# Fitting a minibinder to a SnoaL-like protein

How can a small helical protein cover exposed nonpolar groups without stranding the polar ones beside them? That was the problem posed by this site on a SnoaL-like domain-containing protein from Bacillales, where prolines, leucines and phenylalanines lie near asparagines and an arginine. All structures and binding effects described here were computed, and however plausible, none was measured.

The target sequence: MEKSLDSVQSRTSEVFDAFRHALETGDTADFLKQVTEDFHFFVPLPLEGWNHKQEGKGRFEELVRFERSVFQMQLTPLIVLEDDDNGMVVFRSEGSLNGRHFSNELAIVFEFEGERTRCFREYVGMPLKNYENP

The starting 81-residue binder: DDVEEAMSLQYRMLNKENGGNVSLEEWQRLFDLLQRIEPHNPHFYFIKVMAMSLAEKALEKTDDPEVRRVARKILKYLERR

Backbone model:
């Protein structure tokens, strides 16, 4: 059977891979092909302009440019969960923030409408390193 | 909101020669904000990493002794957090 011979690739893993590619390289095309026309998103940036619902494909392009102006990052999926309507990825983001190394864990939840993503919600985690004192 | 103010200030400082063209008053305000933000706040790690980067770069770029003193205080404070 064709499906039994392929590695299982969930809709969640596919959209996360496109999200990861956008953040790692600046190329948003694969991600934006997978969103609805009323696509919106939430990011955990406590800045005026970003601390509320974000709407549209163009706004996502602005997010990627903004994040890449400060971060050089690689994203590693750690946990992938999916139901009929939603996909969640816990991932590690690590690399350089203004020339200084960082490593952090985040979660992103994709809300699907059919084969497309209507919304994502990104959440910041607390890195384990902040738990340790010198 | 101290978190929002700190992040806004840091992005402005980044655009001022990555901390190299930042006033003493701005450095003092950043230090005040860092002391007010609880270390277990989910955003503290990002604020810490950016502040340490800006302070390190300021020490490379400025000879102003008062700015250098505040930058070193920031680094010392954050290394324990």
């Amino acid at each position: 059977m064709e499906k039994s011979l392929d590695s299982v690739q969930s809709r969640t893993s596919e959209v996360f891979d496109a999200f990861r590619h956008a953040l790692e390289t600046g190329d948003t095309a694969d991600f934006l092909k997978q969103v609805t026309e009323d696509f919106h998103f939430f990011v955990p940036l406590p800045l005026e302009g970003w601390n509320h619902k974000q709407e549209g494909k163009g706004r996502f392009e602005e997010l990627v440019r903004f994040e890449r102006s400060v971060f050089q990052m690689q994203l590693t999926p750690l946990i992938v969960l999916e139901d009929d309507d939603n996909g969640m990825v816990v991932f590690r983001s690590e690399g350089s923030l203004n020339g200084r190394h960082f490593s952090n864990e985040l979660a992103i939840v994709f809300e699907f409408e059919g084969e497309r993503t209507r919304c994502f919600r990104e959440y910041v985690g607390m890195p384990l390193k902040n738990y340790e004192n010198p | 909101d101290d978190v929002e103010e700190a992040m806004s200030l840091q992005y402005r400082m980044l655009n001022k020669e990555n901390g190299g063209n930042v006033s003493l008053e701005e450095w003092q305000r950043l230090f005040d904000l860092l002391q007010r933000i609880e270390p277990h706040n989910p955003h503290f790690y990002f604020i810490k990493v950016m502040a340490m980067s800006l302070a390190e770069k300021a020490l490379e770029k400025t000879d102003d002794p008062e700015v250098r003193r505040v930058a070193r205080k920031i680094l010392k404070y954050l290394e324990r957090r």

The binder's first helix lay against target P46, L47, F66 and V70, while its third helix reached the target stretch from L97 to N104. Each mutant was made from the best design so far, called the incumbent, and compared with it.

## 1. Y11V

Binder Y11, in the first helix, rested on target F66 and V70. With valine in its place, computed binding went up, and the mutant became the incumbent.

V11 kept only F66, but binder V49 gained target F102, and binder S53 formed a hydrogen bond to the backbone of target L97. The smaller side chain may have let the third helix settle more closely.

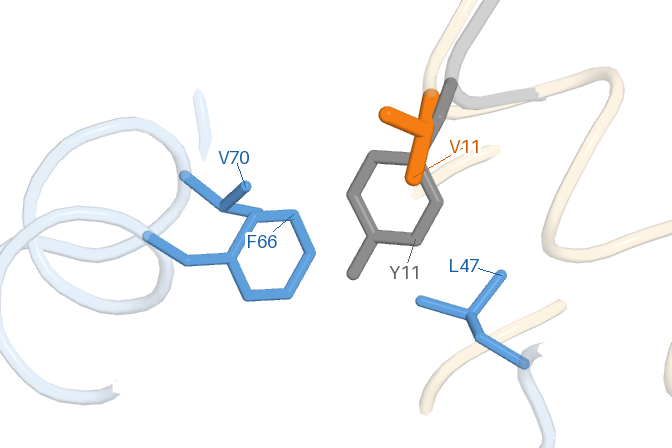
Y11V beside target L47, F66 and V70, with the old side chain gray, the new one orange and target residues blue. Each close-up shows one of several predicted models, with close polar atoms joined by dashes; only those that persist from model to model count as bonds in the text.

## 2. V49A

In the third helix, binder V49 nestled among target L97, R100 and F102. Trimming it to alanine was predicted to destabilize the complex severely, so valine stayed.

A49 reached only F102. The binder shifted, and its Y45 lost a hydrogen bond to the backbone of target S103. Valine's branches probably filled space that kept the helix in position.

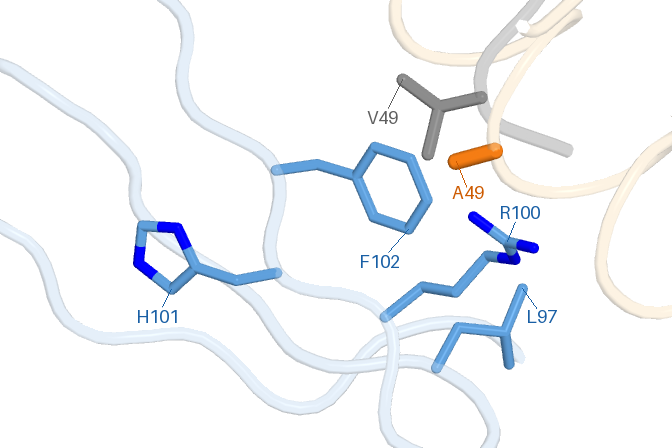
V49A with target L97, R100, H101 and F102.

## 3. E17V

Binder E17, a loop residue, had no lasting contact with the target. Changing it to valine left computed binding essentially level, and the edit was not kept.

V17 only grazed target N98, while binder K57 lost contact with that residue. This peripheral position apparently offered little surface to bury.

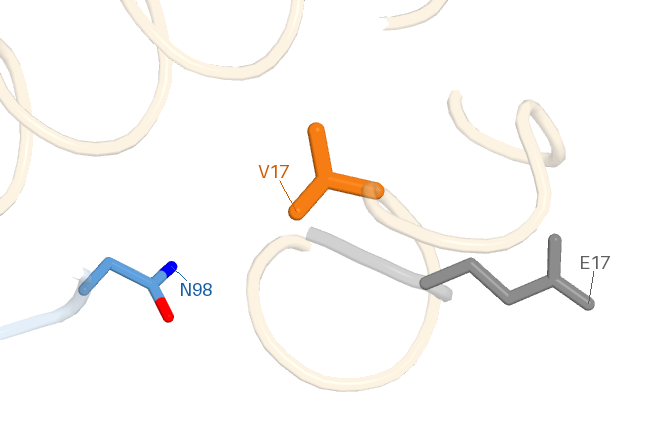
E17V near target N98.

## 4. E56M

Binder E56, in the third helix, formed a salt bridge with target R100. The methionine mutant underperformed badly in silico and was discarded.

No reliable binding arrangement emerged, so its contacts could not be read. Methionine has similar reach but no charge, which suggests that the ion pair mattered.

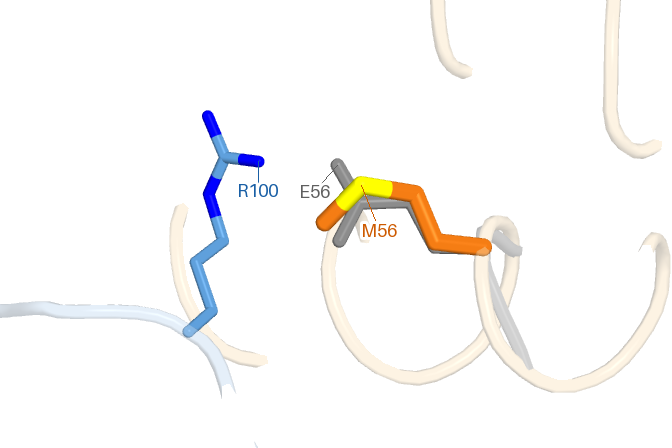
E56M near target R100, with the mutant superimposed on the earlier design's pose.

## 5. Y45I

Binder Y45, early in the third helix, lay across target F102, S103, N104 and P127 and hydrogen-bonded to the S103 backbone. Computed binding fell steeply with isoleucine, and tyrosine was retained.

I45 touched just F102 and N104, the hydrogen bond vanished, and the binder moved. A short aliphatic group presumably could not replace a broad ring with a polar tip.

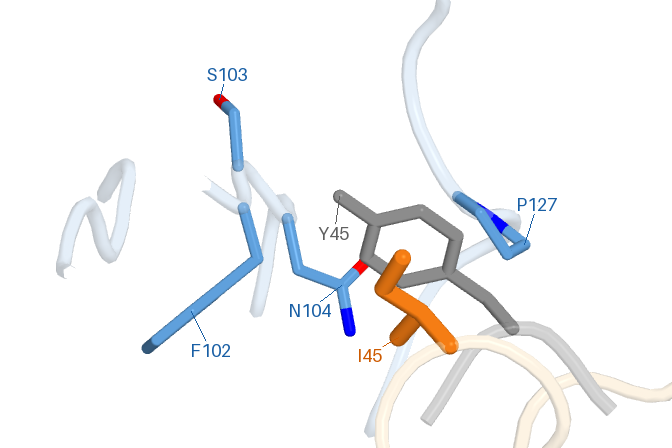
Y45I against target F102, S103, N104 and P127.

## 6. M50R

Binder M50, midway along the third helix, leaned on target L97. Arginine here was predicted to destabilize the complex greatly, leaving the incumbent in place.

The mutant could not be placed on the target with confidence. One plausible reason was the cost of putting a charge against nonpolar surface, in a region already carrying target R100.

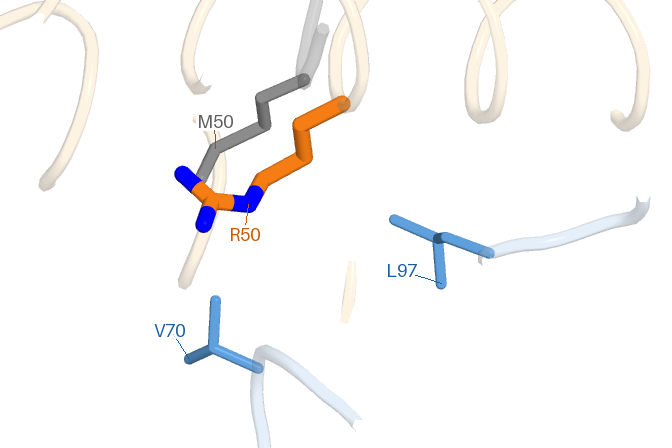
M50R with target V70 and L97.

## 7. H43F

At the start of the third helix, binder H43 met target P44 and P46. Phenylalanine underperformed in silico and was not adopted.

F43 kept these prolines and added target V124, although binder F46 lost target F102. The added contact may have come at a neighbor's expense, or histidine's polarity may have suited the spot better.

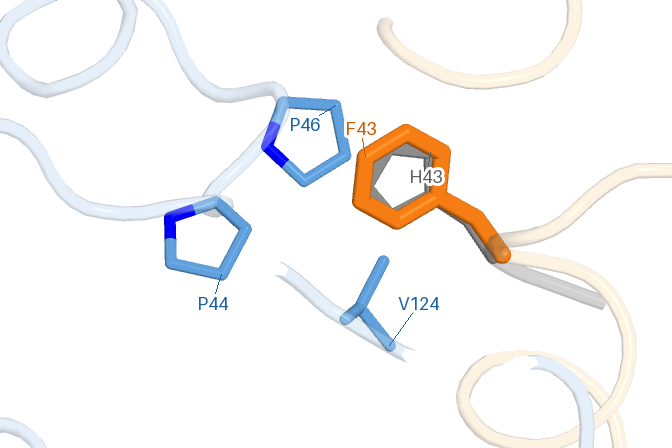
H43F beside target P44, P46 and V124.

## 8. P42V, F46I and M52E

Binder P42, in a loop, brushed target V124, G125 and M126. In the third helix, binder F46 contacted target F71, F102 and N104, and binder M52 lay along target R100. Replacing them with valine, isoleucine and glutamate, respectively, was predicted to stabilize the complex. All three edits entered the incumbent.

V42 sat against V124, I46 kept only F71, and E52 added a salt bridge while still lying along R100. Extra charge pairing was an attractive explanation, but no edit was tested alone, so the credit belonged to the set.

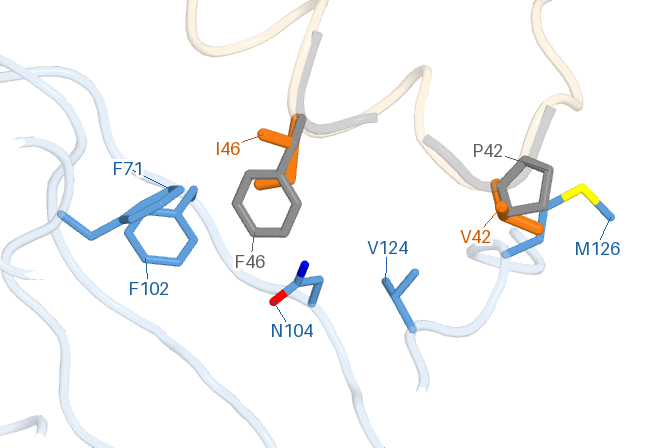
F46I and P42V with target F71, F102, N104, V124 and M126.

## 9. M7F, W27Y and R81N

Binder M7, in the first helix, covered target P46 and L47. Binder W27, in the second helix, and the terminal R81 had no persistent target contacts. With phenylalanine, tyrosine and asparagine in these places, computed binding went down, and the set was dropped.

F7 added target L45, while Y27 and N81 stayed clear of the target. Binder E17 replaced N18 as a hydrogen-bond partner of target N98, and binder S53 lost target R100. These rearrangements did not single out a cause.

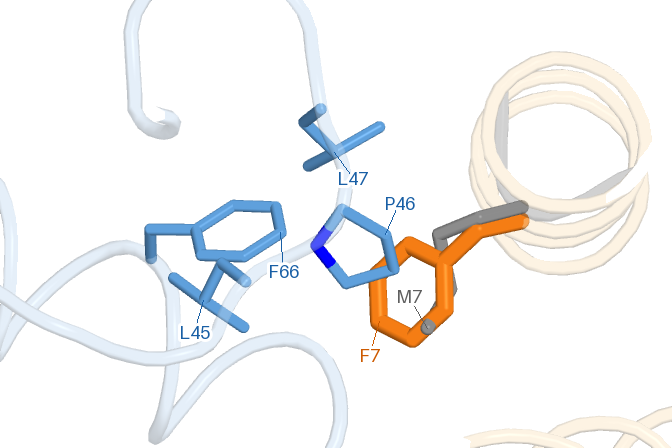
M7F beside target L45, P46, L47 and F66.

## 10. M7F, N18K and E56D

Here M7F, at the contact with target P46 and L47, accompanied lysine at binder N18 and aspartate at binder E56. N18, in a loop, had hydrogen-bonded to target N98, and E56 had paired with target R100. The mutant roughly matched the incumbent in silico and did not replace it.

F7 again reached target L45, and D56 preserved the salt bridge. K18 made no stable contact, and binder S53 lost its hydrogen bonds to N98. Those bonds were apparently dispensable here, unless gains concealed their loss.

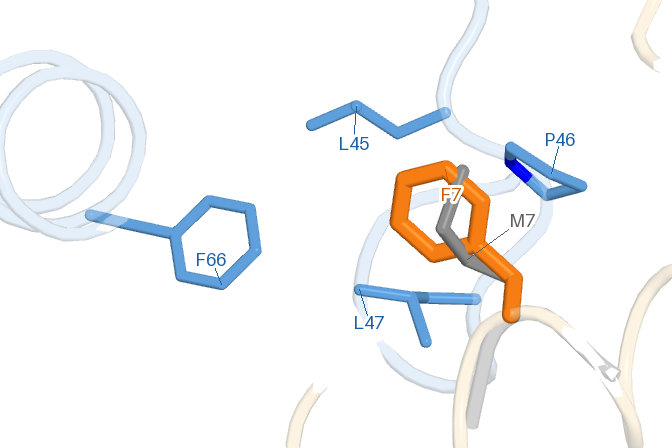
M7F with target L45, P46, L47 and F66.

## 11. V3I, Y45F and E56D

Binder V3, in the first helix, touched target P46. It became isoleucine, while Y45, bonded to the target S103 backbone, became phenylalanine and E56, paired with target R100, became aspartate. Computed binding dropped sharply, and none of the edits was kept.

I3 and D56 preserved their predecessors' contacts. F45 still met target F102, N104 and P127 but, lacking a hydroxyl, lost S103. That loss was the leading suspect, consistent with Y45I, though it was not isolated and binder E4, L14 and N18 also lost contacts.

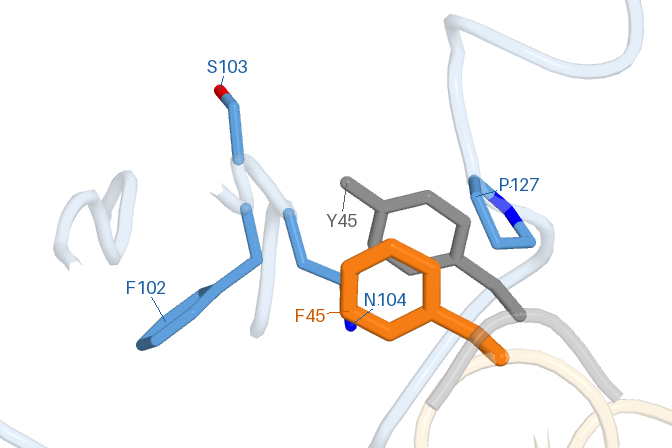
Y45F against target F102, S103, N104 and P127.

## 12. V3S, V42T and E56M

Binder V3 and V42 rested on target P46 and V124, respectively, and binder E56 paired with target R100. Serine, threonine and methionine at these positions were predicted to destabilize the complex substantially, so the incumbent stood.

S3 scarcely reached P46, T42 held on to V124, and M56 lay against R100 without a salt bridge. Since E56M had been costly alone, it probably contributed here, even with binder E52 available to supply a negative charge.

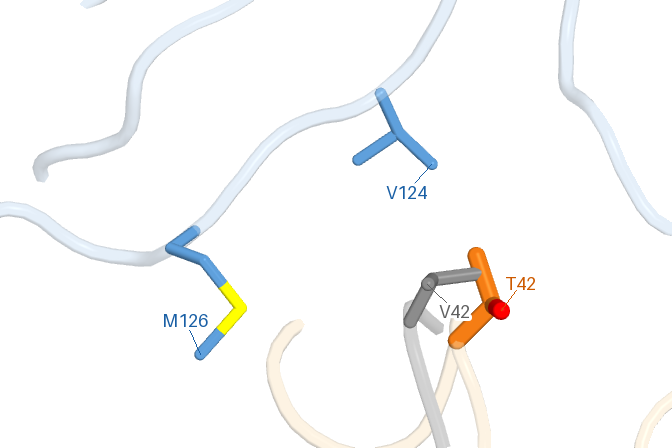
V42T near target V124 and M126.

## 13. S8W

Binder S8, in the first helix, made only glancing contact with target L47. Tryptophan sent computed binding far down and was rejected.

W8 did pack against L47, but binder E4 lost target P46 and binder Y45 lost target F102. The bulky ring may have wedged the partners apart.

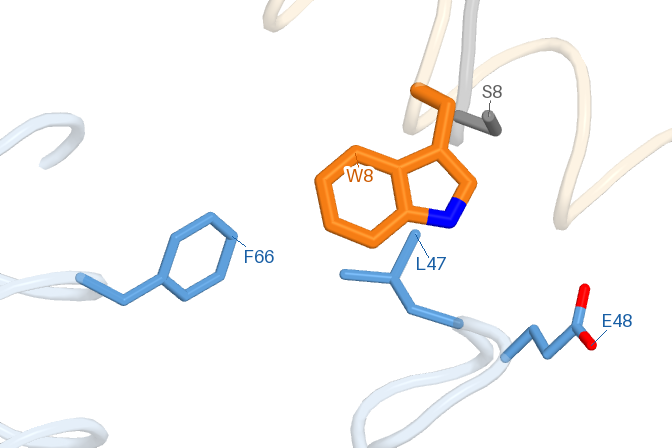
S8W with target L47, E48 and F66.

## 14. E52Q, S53T and K57L

Along the third helix, binder E52 paired with target R100, S53 touched R100 and hydrogen-bonded to target N98, and K57 skimmed N98. The mutant with glutamine, threonine and leucine at these positions underperformed in silico and was set aside.

Q52 traded the salt bridge for a hydrogen bond. T53 bonded to the target L97 backbone instead of N98, and L57 settled against N98, which binder L14 no longer touched. Lost charge pairing could explain the decline, though the neighboring edits may have shared the blame.

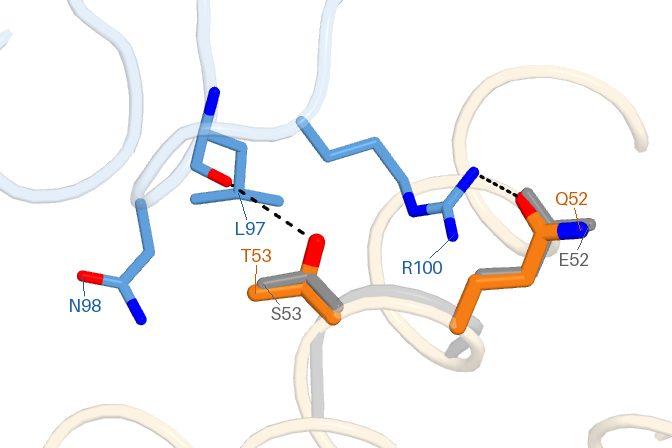
S53T and E52Q with target L97, N98 and R100.

## 15. L14F

From the first helix, binder L14 spanned target V70 and N98. A large predicted destabilization followed its change to phenylalanine, and leucine remained.

F14 kept only V70. Binder S53 also lost target R100 and its hydrogen bond to the N98 backbone. The rigid ring perhaps fitted poorly and disturbed the neighboring helix.

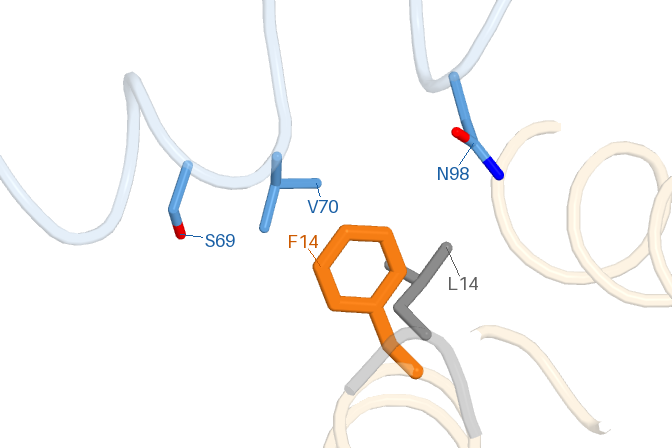
L14F beside target S69, V70 and N98.

## 16. H43N

In this incumbent, binder H43 rested on target P46. Computed binding went down with asparagine, so histidine stayed.

N43 still touched P46, and the contacts offered no explanation. Since phenylalanine had also lost ground, histidine's combination of ring shape and polarity may have mattered.

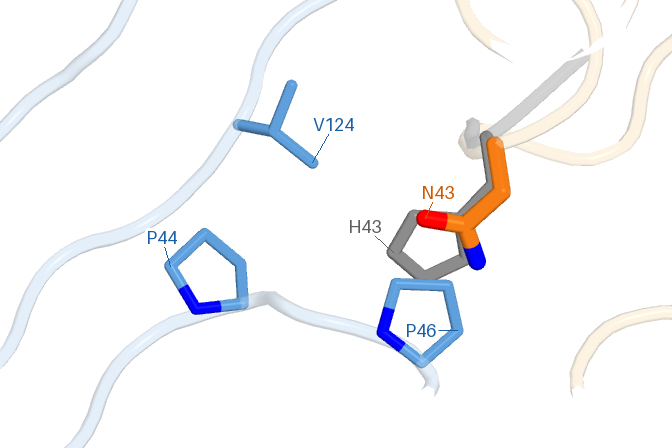
H43N with target P44, P46 and V124.

## 17. M7Y, H43L and Y45S

Binder M7 and H43 both contacted target P46, with M7 also on L47, while binder Y45 spanned target F102 to N104 and P127. They became tyrosine, leucine and serine, respectively. The mutant underperformed by a wide margin in silico and was not retained.

Its position on the target was too uncertain to interpret. Removing the Y45 ring was a likely contributor, given the earlier replacements, but the edits could not be separated.

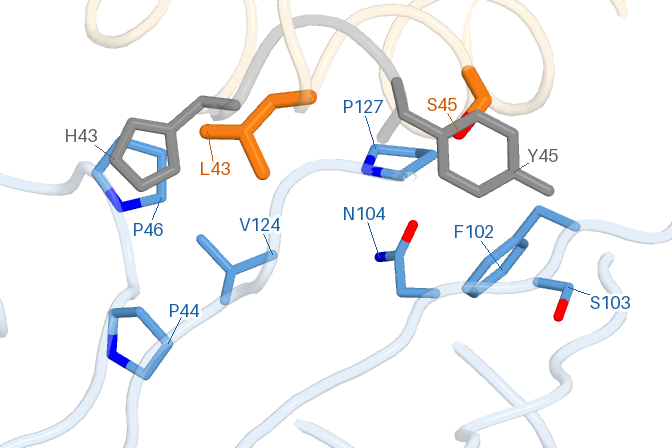
Y45S and H43L with target P44, P46, F102, S103, N104, V124 and P127.

## 18. M7F, S53A and R81N

Binder M7, on target P46 and L47, became phenylalanine, and the noncontacting R81 became asparagine. Binder S53, which touched target R100 and hydrogen-bonded to N98, became alanine. Together the edits were predicted to destabilize the complex, and they were not carried forward.

F7 again added target L45, and N81 remained unengaged. A53 lost the hydrogen bonds and, along with binder L14, met target L97. The missing hydroxyl may have mattered, but mutant 10 had lost those bonds without a net penalty, so the cause stayed uncertain.

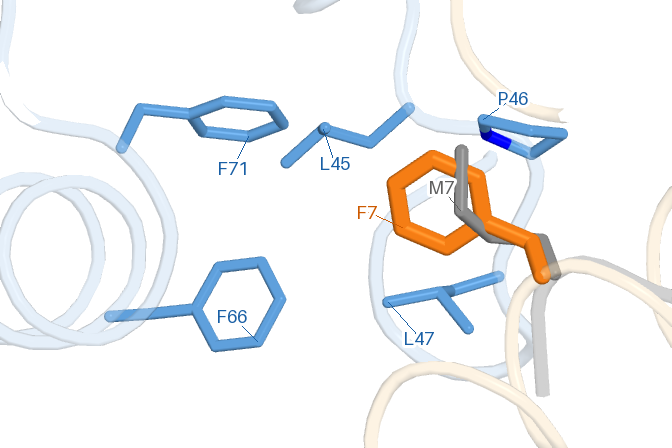
M7F with target L45, P46, L47, F66 and F71.

## The resulting design

Mutant 8 was the best overall, carrying Y11V, P42V, F46I and M52E. It far outperformed the starting binder in silico, with a confidently modelled interface.

Its sequence: DDVEEAMSLQVRMLNKENGGNVSLEEWQRLFDLLQRIEPHNVHFYIIKVMAESLAEKALEKTDDPEVRRVARKILKYLERR

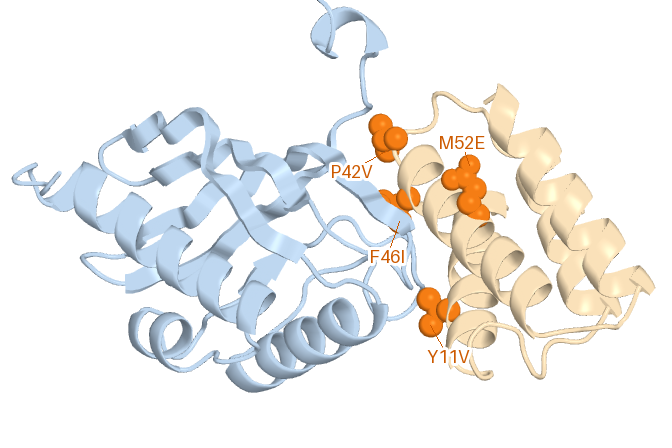
The whole final complex, with the target pale blue, the binder pale orange and side chains that differ from the start as orange spheres.

## What this target wants

The predictions favored a third helix anchored by binder Y45, with its ring against target F102, N104 and P127 and a hydrogen bond to the S103 backbone. Beside it, they favored nonpolar V49 and M50 on target L97, and histidine at binder position 43 by target P46.

Target R100 was best met with negative charge. The evidence was strongest at binder position 56, where glutamate served and aspartate appeared tolerable in one combination. Binder E52, like V42 and I46, was supported as part of a set. Binder S53 supplied hydrogen bonds to target N98, though their value was less certain.

On the first helix, the predictions favored modest side chains: binder V11 against target F66, L14 between target V70 and N98, and a small residue at position 8. Enlarging binder M7 on target P46 and L47 brought no computed gain in any combination tried.

The changes to avoid, by these predictions, were replacing binder Y45 or H43, shrinking V49, putting arginine at 50, removing the charge at 56, and adding aromatic bulk at 8 or 14. A new contact often came with losses elsewhere, so each side chain had to be judged by its effect on the whole interface.